The target was the protein component of ribonuclease P from Tsuneonella.

Target sequence: MTVQTIRKRADFLAANRGVRVARPGFILLAHPNGGRGKRFGITVTKRVGNAVVRNRMKRRFRELLRDALPSEGLADHDHVLIGRDGGIERDFSALREELGVALARAAKGQGDPPRRRARNR

Starting minibinder sequence: DEEEDEEFAEVAKEVIADVEEAADEGPELYEDYILILASMFEGMDEEDYPPEIQRLAQRARELIDEAQ

This is the structural model for those sequences.
Amino acid sequence: MTVQTIRKRADFLAANRGVRVARPGFILLAHPNGGRGKRFGITVTKRVGNAVVRNRMKRRFRELLRDALPSEGLADHDHVLIGRDGGIERDFSALREELGVALARAAKGQGDPPRRRARNR
Amino acid sequence: DEEEDEEFAEVAKEVIADVEEAADEGPELYEDYILILASMFEGMDEEDYPPEIQRLAQRARELIDEAQ
């Protein structure tokens, strides 16, 4: 199964309407994309670090997503990782495990931050 | 296009509201929403967007600056 990158800024930003799952190294956004297969995007803002730090994190996250999404990605979803400070020096195997947890939660619609069930809707 | 800009504006307003609400709930949640907001406007050339989006970008910048 081929995993593609998100090309349009509008599609990239629309992922913010999806499920959000925060992990120590990143925030995952997962959003239905109207039948375009599994796609991914990566954002690492200036709040995380300089260009060297950001480019390294983007490379590591790309490897992470290409490894995980074929088997664990959500069908016909856009998956965006937003880098966090905790991801800069984080072990790759820890990031991979965390992404697996995040994808499983997203598949169940269990977004973060978790809300207490006692809240009325 | 106009539909995409409207969708972006709606999402931005929702995330801004989430930031404002999270300020009352706790610092970890607040920082997450600030990061999400920052990611939405990362690398944006504001001049290419309608006035409403330019105003949202300014509001986002204010909130992000306050979080530093």

All structures and outcomes below were computed predictions, not laboratory measurements.

The first candidate carried Met40His in binder helix 2, where methionine touched target Leu13 and Asn16 and made a backbone hydrogen bond to target Arg9. It ranked about level with the starting design, which remained the reference. Histidine kept the Arg9 and Leu13 contacts, reached target Phe12 and hydrogen-bonded to Asn16. Losses elsewhere, including the bond from binder Glu42 to Arg9, may have offset these gains.

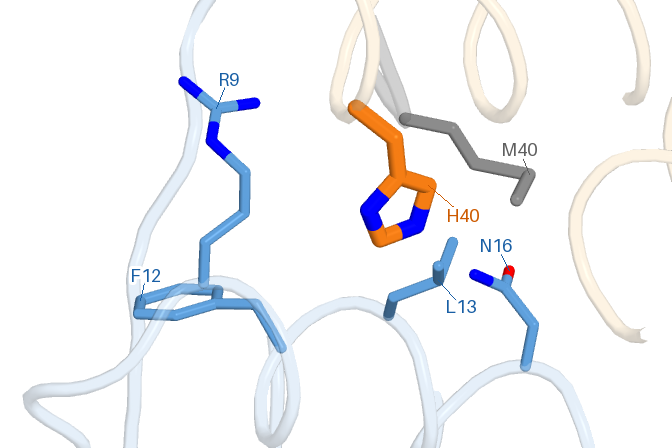
Met40His is shown with the old side chain in gray, the new one in orange, and target Arg9, Phe12, Leu13 and Asn16 in blue. These views use one predicted model apiece and draw its polar contacts as dashes; a bond that most other predictions lack is treated as absent in the text.

Glu31Tyr, Leu35Tyr and Ala38Pro came together in helix 2. Glu31 had formed a salt bridge with target Arg47, Leu35 had rested against target Ile82 and Arg84, and Ala38 had grazed target Thr45 and Arg47. The candidate scored below the reference. It could not be placed reliably on the target, perhaps partly because proline disrupts helical hydrogen bonding.

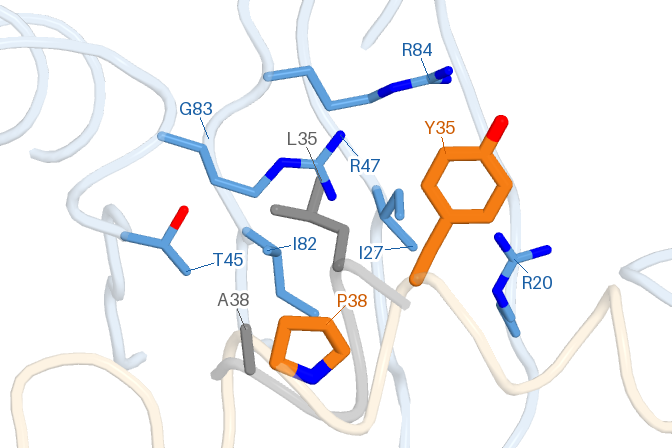
Leu35Tyr and Ala38Pro appear with target Thr45, Arg47, Ile82 and Arg84.

Asp32Trp, Tyr33Met and Ile34Tyr altered consecutive helix 2 positions. Asp32 had touched target Ile27 and paired with target Arg84, Tyr33 had brushed target Arg20, Pro113 and Arg115, and Ile34 had met target Arg47. This combination ranked worse. No dependable pose emerged, but exchanging a paired carboxylate for a bulky ring was a plausible cost.

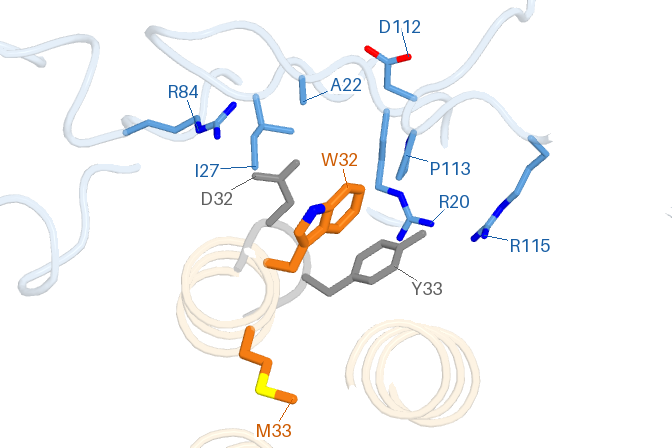
Asp32Trp and Tyr33Met are overlaid on the earlier pose beside target Arg20, Ile27 and Arg84.

Another candidate combined Glu10Ile, Asp18Tyr, Glu42Tyr and Gln68Arg. In helix 1, Glu10 had skimmed target Arg17 and Asp18 had paired with target Arg20. Among the loop residues, Glu42 had contacted target Arg9 and Thr45, while Gln68 just reached target Arg47. The set was expected to hurt. Its placement was uncertain, though removing three acids and adding a base probably suited this arginine-rich surface poorly.

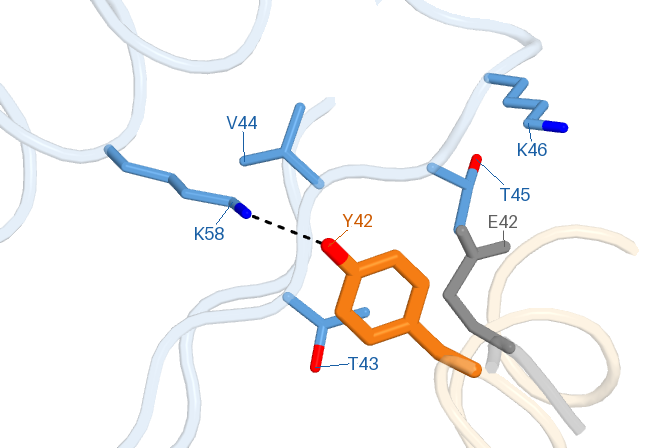
Glu42Tyr is drawn with target Thr43, Val44, Thr45 and Lys46.

Glu21Ala changed a helix 1 residue that had no persistent target contact. It scored above the reference and replaced it. Alanine made no lasting contact either, but binder Glu7 gained a salt bridge with target Arg17, while binder Val11 left target Asn16. The benefit was presumably indirect, perhaps reflecting alanine's preference for helices.

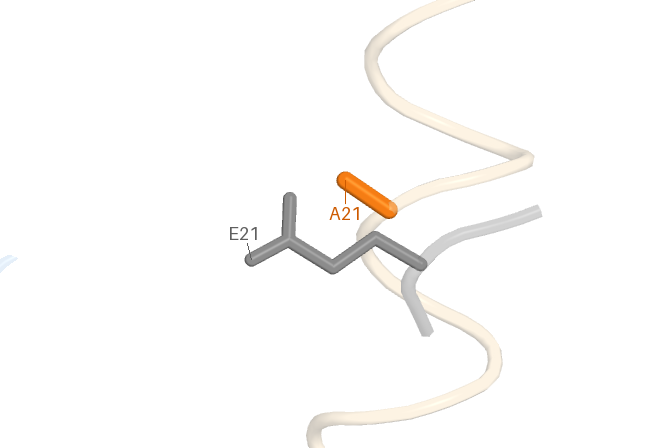
Glu21Ala is shown with no target residue close enough to draw.

Phe8Asp, Asp18Phe and Leu29Trp replaced binder residues that had engaged target Leu13, Arg20 and Pro113, respectively. The candidate ranked far worse than the reference. Without a trustworthy pose the cause stayed open, although a short, charged aspartate seemed a poor partner for Leu13.

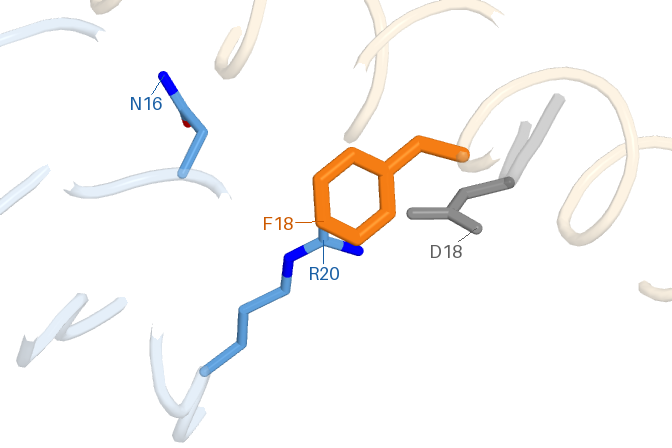
Asp18Phe is superimposed on the earlier pose near target Asn16 and Arg20.

Asp18Asn, Tyr33Trp and Met40Ile spanned helices 1 and 2. Asp18 had paired with target Arg20, Tyr33 had leaned on that same arginine, and Met40 had contacted target Arg9, Leu13 and Asn16. Scoring far above the reference, this candidate took its place. Asn18 gave up the salt bridge, Trp33 lay against Arg20, and Ile40 retained the Arg9 and Leu13 contacts. A broader ring against arginine and a less flexible side chain against leucine may have helped, but no change was tested alone.

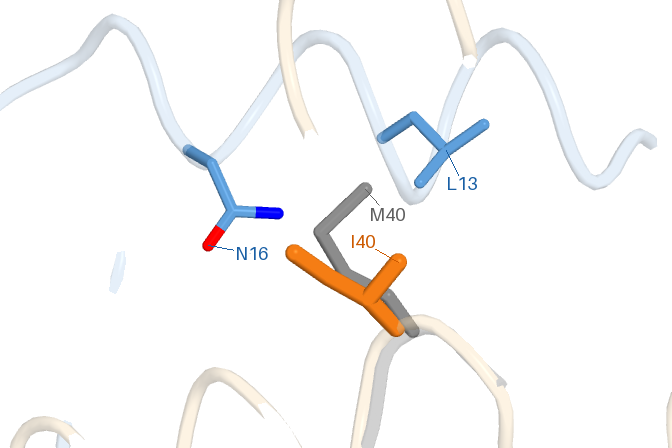
Met40Ile appears beside target Leu13 and Asn16.

Next came Glu7Lys, Glu25Trp, Glu31Arg and Leu35Thr. Glu7 had lightly touched target Arg17, Glu25 and Glu31 had paired with target Arg115 and Arg47, respectively, and Leu35 had met target Arg47 and Arg84. The changes were predicted to be severely damaging. Lys7 grazed target Ala10, Trp25 met target Pro114, Thr35 met target Ile27, and Arg31 sat near target Arg84. Trading salt bridges for repulsion probably contributed.

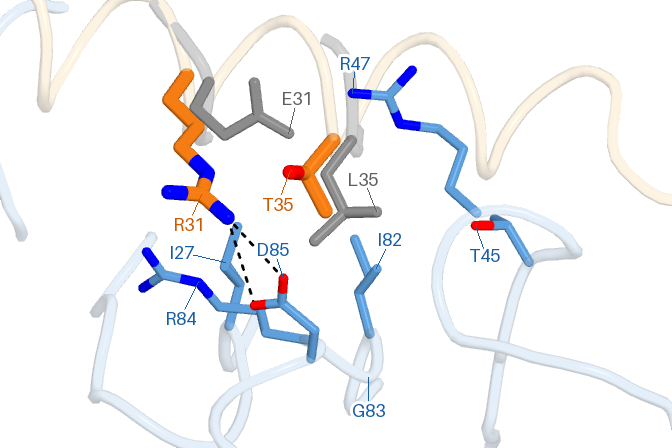
Leu35Thr and Glu31Arg are shown among target Ile27, Arg47, Ile82 and Arg84.

Glu31Asp and Ile40Val shortened two helix 2 side chains, accompanied by Tyr49His in a loop. Glu31 had paired with target Arg47, Ile40 had contacted target Arg9 and Leu13, and Tyr49 had brushed Arg9. The result scored far below the reference. Val40 preserved both contacts, whereas Asp31 and His49 held none steadily. Aspartate may have been too short to reach Arg47 despite keeping the charge.

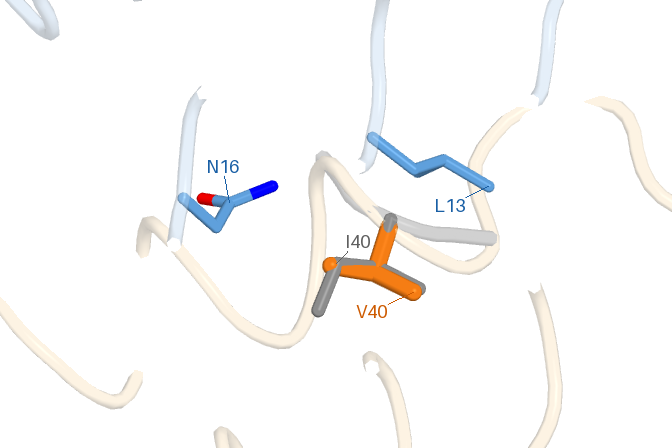
Ile40Val is drawn next to target Leu13 and Asn16.

Phe8Lys, Glu31Leu and Ala38Lys were tried together. Phe8 had rested on target Arg9 and Leu13, Glu31 had paired with target Arg47, and Ala38 had touched target Thr45. This candidate ranked much worse. Lys8 still reached Leu13, but Leu31 had no stable partner, Lys38 brought positive charge near Arg47, and binder Ile34 and Leu35 lost that arginine. Disruption around Arg47 was a likely cause.

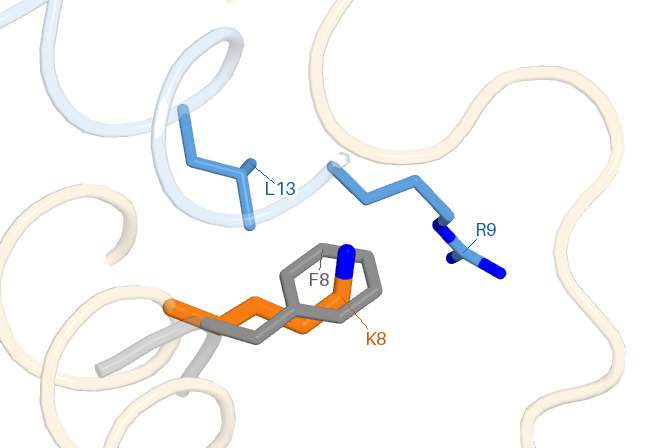
Phe8Lys appears with target Arg9 and Leu13.

Phe8Arg, Val11Ser and Glu14Phe ran along one face of helix 1. Phe8 had touched target Arg9 and Leu13, Val11 had touched target Leu13 and Asn16, and Glu14 had paired with target Arg17. The trio was predicted to be advantageous and was carried forward. Ser11 hydrogen-bonded to Asn16 and the Leu13 backbone, Phe14 lay against Arg17, and binder Glu3 gained a salt bridge with target Lys8. These additions may have outweighed any repulsion between Arg9 and binder Arg8, which still touched Leu13.

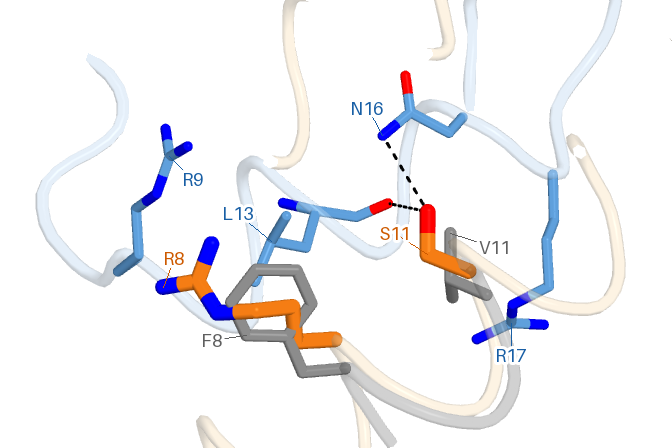
Val11Ser and Phe8Arg are shown with target Arg9, Leu13, Asn16 and Arg17.

Lys13Arg, Asp24Arg and Glu25Ile changed helix 1 positions lacking stable target contacts. With them came Ser39Thr in helix 2, where serine had touched target Thr43 and made a backbone hydrogen bond to target Arg9. The candidate ranked better and became the reference. Of the new residues only Thr39 engaged the target, keeping both contacts and adding target Thr45 and Ile82. Its extra methyl group may have improved the fit, although its effect was not isolated. Meanwhile, binder Glu31, Ile34 and Leu35 lost their hold on target Arg47.

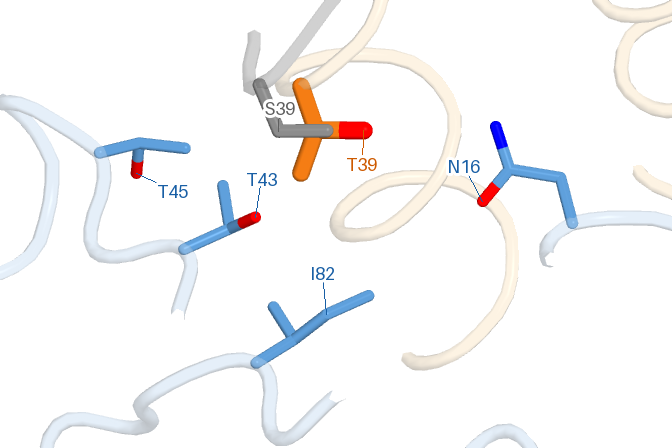
Ser39Thr is drawn among target Asn16, Thr43, Thr45 and Ile82.

Glu10Arg, Ser11Lys and Ala21Leu all fell in helix 1. Glu10 had paired with target Arg17, Ser11 had hydrogen-bonded to target Leu13 and Asn16, and Ala21 had lacked a regular partner. These changes were expected to hurt greatly. No reliable arrangement was found, but arginine could have repelled Arg17, and lysine could have crowded the site that serine had occupied.

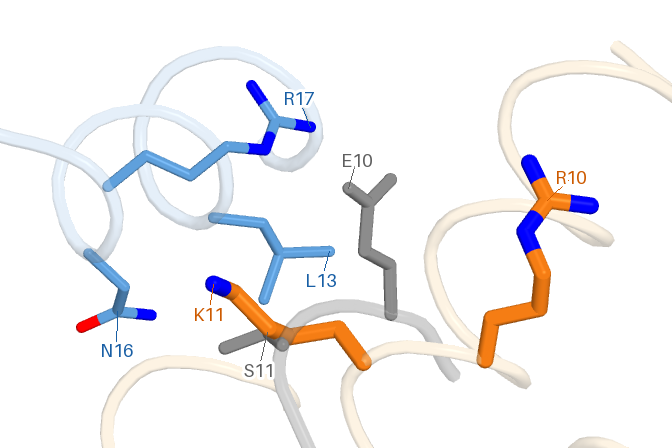
Ser11Lys and Glu10Arg appear near target Leu13, Asn16 and Arg17.

Glu7Lys, Glu10Leu, Leu35Phe and Ile64Met involved three binder helices. Both glutamates had formed salt bridges with target Arg17, Leu35 had touched target Ile82, and Ile64 had grazed target Arg47. The candidate scored far below the reference. Its contacts were unresolved, though losing both acidic partners of Arg17 offered one explanation.

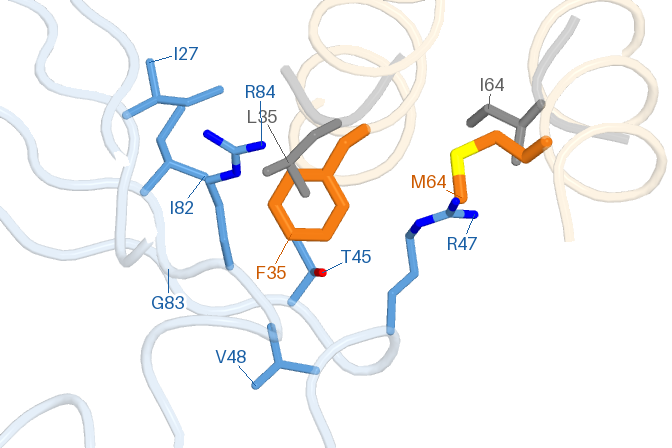
Leu35Phe and Ile64Met are overlaid on the earlier pose with target Arg47, Ile82 and Arg84.

Val15Ala, Ala21Val, Ile25Pro and Ile34Phe followed. Val15 had contacted target Asn16 and Ile34 had brushed target Arg47, while the other two had no consistent partners. The combination ranked far worse. None of the new residues engaged the target steadily, and binder Ser11 and Phe14 also lost Asn16. A smaller side chain at position 15, or distortion from proline, may have loosened helix 1.

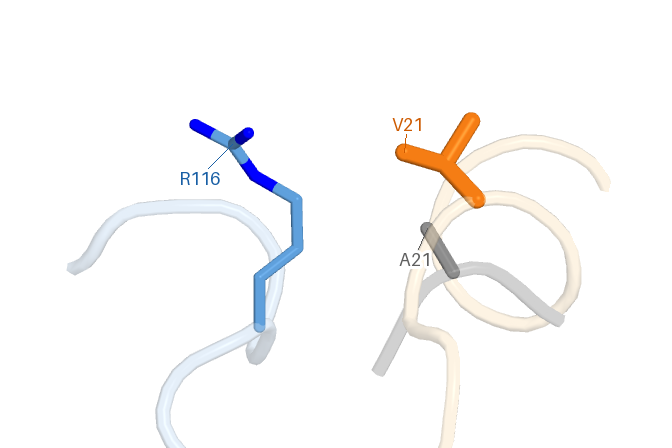
Ala21Val is shown near target Arg116, with the old binder laid onto the new pose.

Asp32Ser, Leu35Met, Glu42Ser and Ile64Ser made up another candidate. Asp32 had paired with target Arg20 and Arg84, Leu35 had met target Ile82, Glu42 had engaged target Thr45 and Lys46, and Ile64 had skimmed target Arg47. The set was predicted to be highly damaging. It yielded no credible pose, possibly because serine could not replace the salt bridges of Asp32.

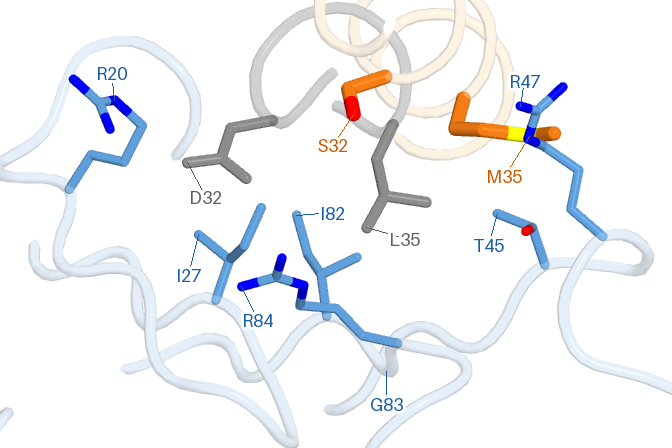
Leu35Met and Asp32Ser are superimposed on the earlier pose beside target Arg20, Ile27, Ile82 and Arg84.

Glu3Ile, Glu7Arg, Glu10Lys and Ala17Ile altered helix 1. Glu3 had paired with target Lys8, Glu7 and Glu10 had paired with target Arg17, and binder Ala17 had made no lasting contact. This candidate ranked much worse than the reference. Ile3 only grazed target Ala10, and Ile17 remained unengaged. Although Arg7 found a salt bridge with target Asp11, both it and Lys10 lay near Arg17, and binder Ser11 lost its bond to target Asn16. Repulsion probably outweighed the new pairing.

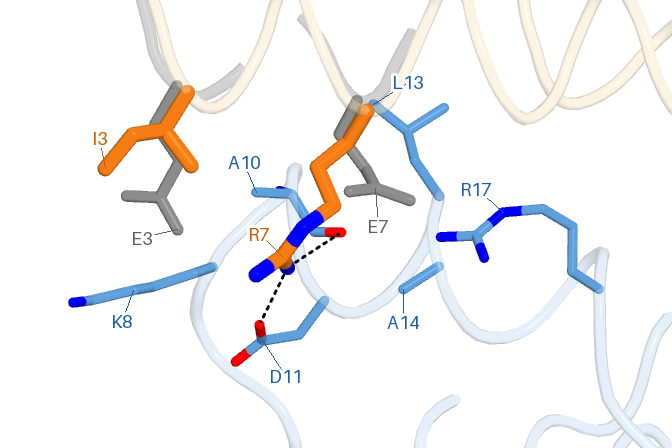
Glu7Arg and Glu3Ile are drawn with target Lys8, Ala10, Asp11 and Arg17.

Asp32Ala removed the helix 2 carboxylate from a residue that had paired with target Arg20 and Arg84 and touched target Ile27. On its own, the change scored far below the reference. The binder could no longer be positioned with confidence, suggesting that this acid anchored helix 2, in keeping with the candidates that carried tryptophan or serine there.

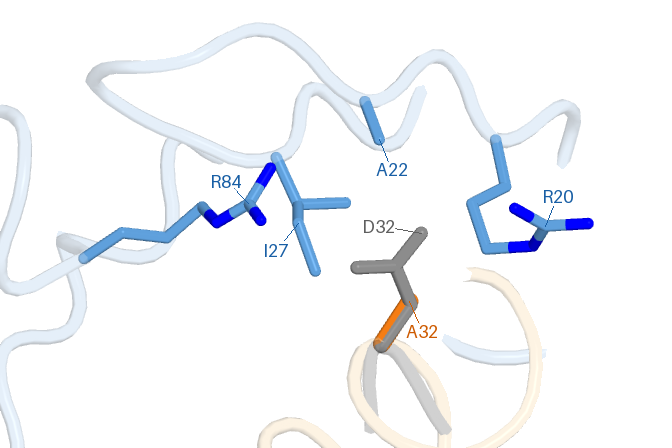
Asp32Ala is overlaid on the earlier pose with target Arg20, Ala22, Ile27 and Arg84.

The best design overall carried Phe8Arg, Val11Ser, Lys13Arg, Glu14Phe, Asp18Asn, Glu21Ala, Asp24Arg, Glu25Ile, Tyr33Trp, Ser39Thr and Met40Ile. It ranked far better than the starting design, and its interface was predicted with confidence.

Final minibinder sequence: DEEEDEERAESARFVIANVEAAARIGPELYEDWILILATIFEGMDEEDYPPEIQRLAQRARELIDEAQ

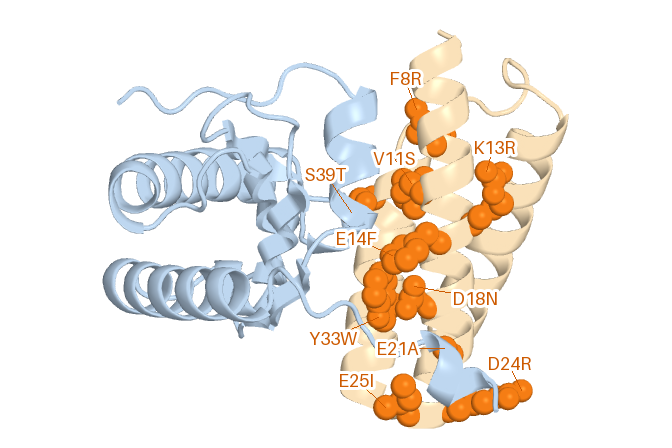
The whole final complex shows the target in pale blue and the binder in pale orange, with side chains that differ from the start as orange spheres.

The predictions favored a binder that set acids against the target's basic residues. The clearest case was binder Asp32, paired with target Arg20 and Arg84. Evidence from combined changes also supported glutamates at binder positions 7 and 10 for target Arg17, at position 3 for target Lys8, and at position 42 beside target Thr45 and Lys46.

Around these charges, the preferred helix 1 offered a small hydrogen-bonding Ser11 to target Leu13 and Asn16, an aromatic Phe14 to target Arg17, and a nonpolar Val15 to Asn16. Alanine was favored over glutamate at binder position 21, outside the interface. Helix 2 presented the broad ring of Trp33 to target Arg20, while its Leu35, Ile36, Thr39 and Ile40 laid aliphatic surface against target Leu13, Ile27, Thr43, Thr45 and Ile82.

The predictions disfavored removing binder Asp32, as well as combinations that put proline into a helix or positive charge at binder positions 7, 10, 11, 31 or 38. Every candidate that replaced binder Glu31 or Leu35 also ranked worse, though always with other changes present. Charge appeared to matter by location, since the best design accommodated Arg8 and did without the salt bridges once made by its Glu14, Asp18 and Glu31.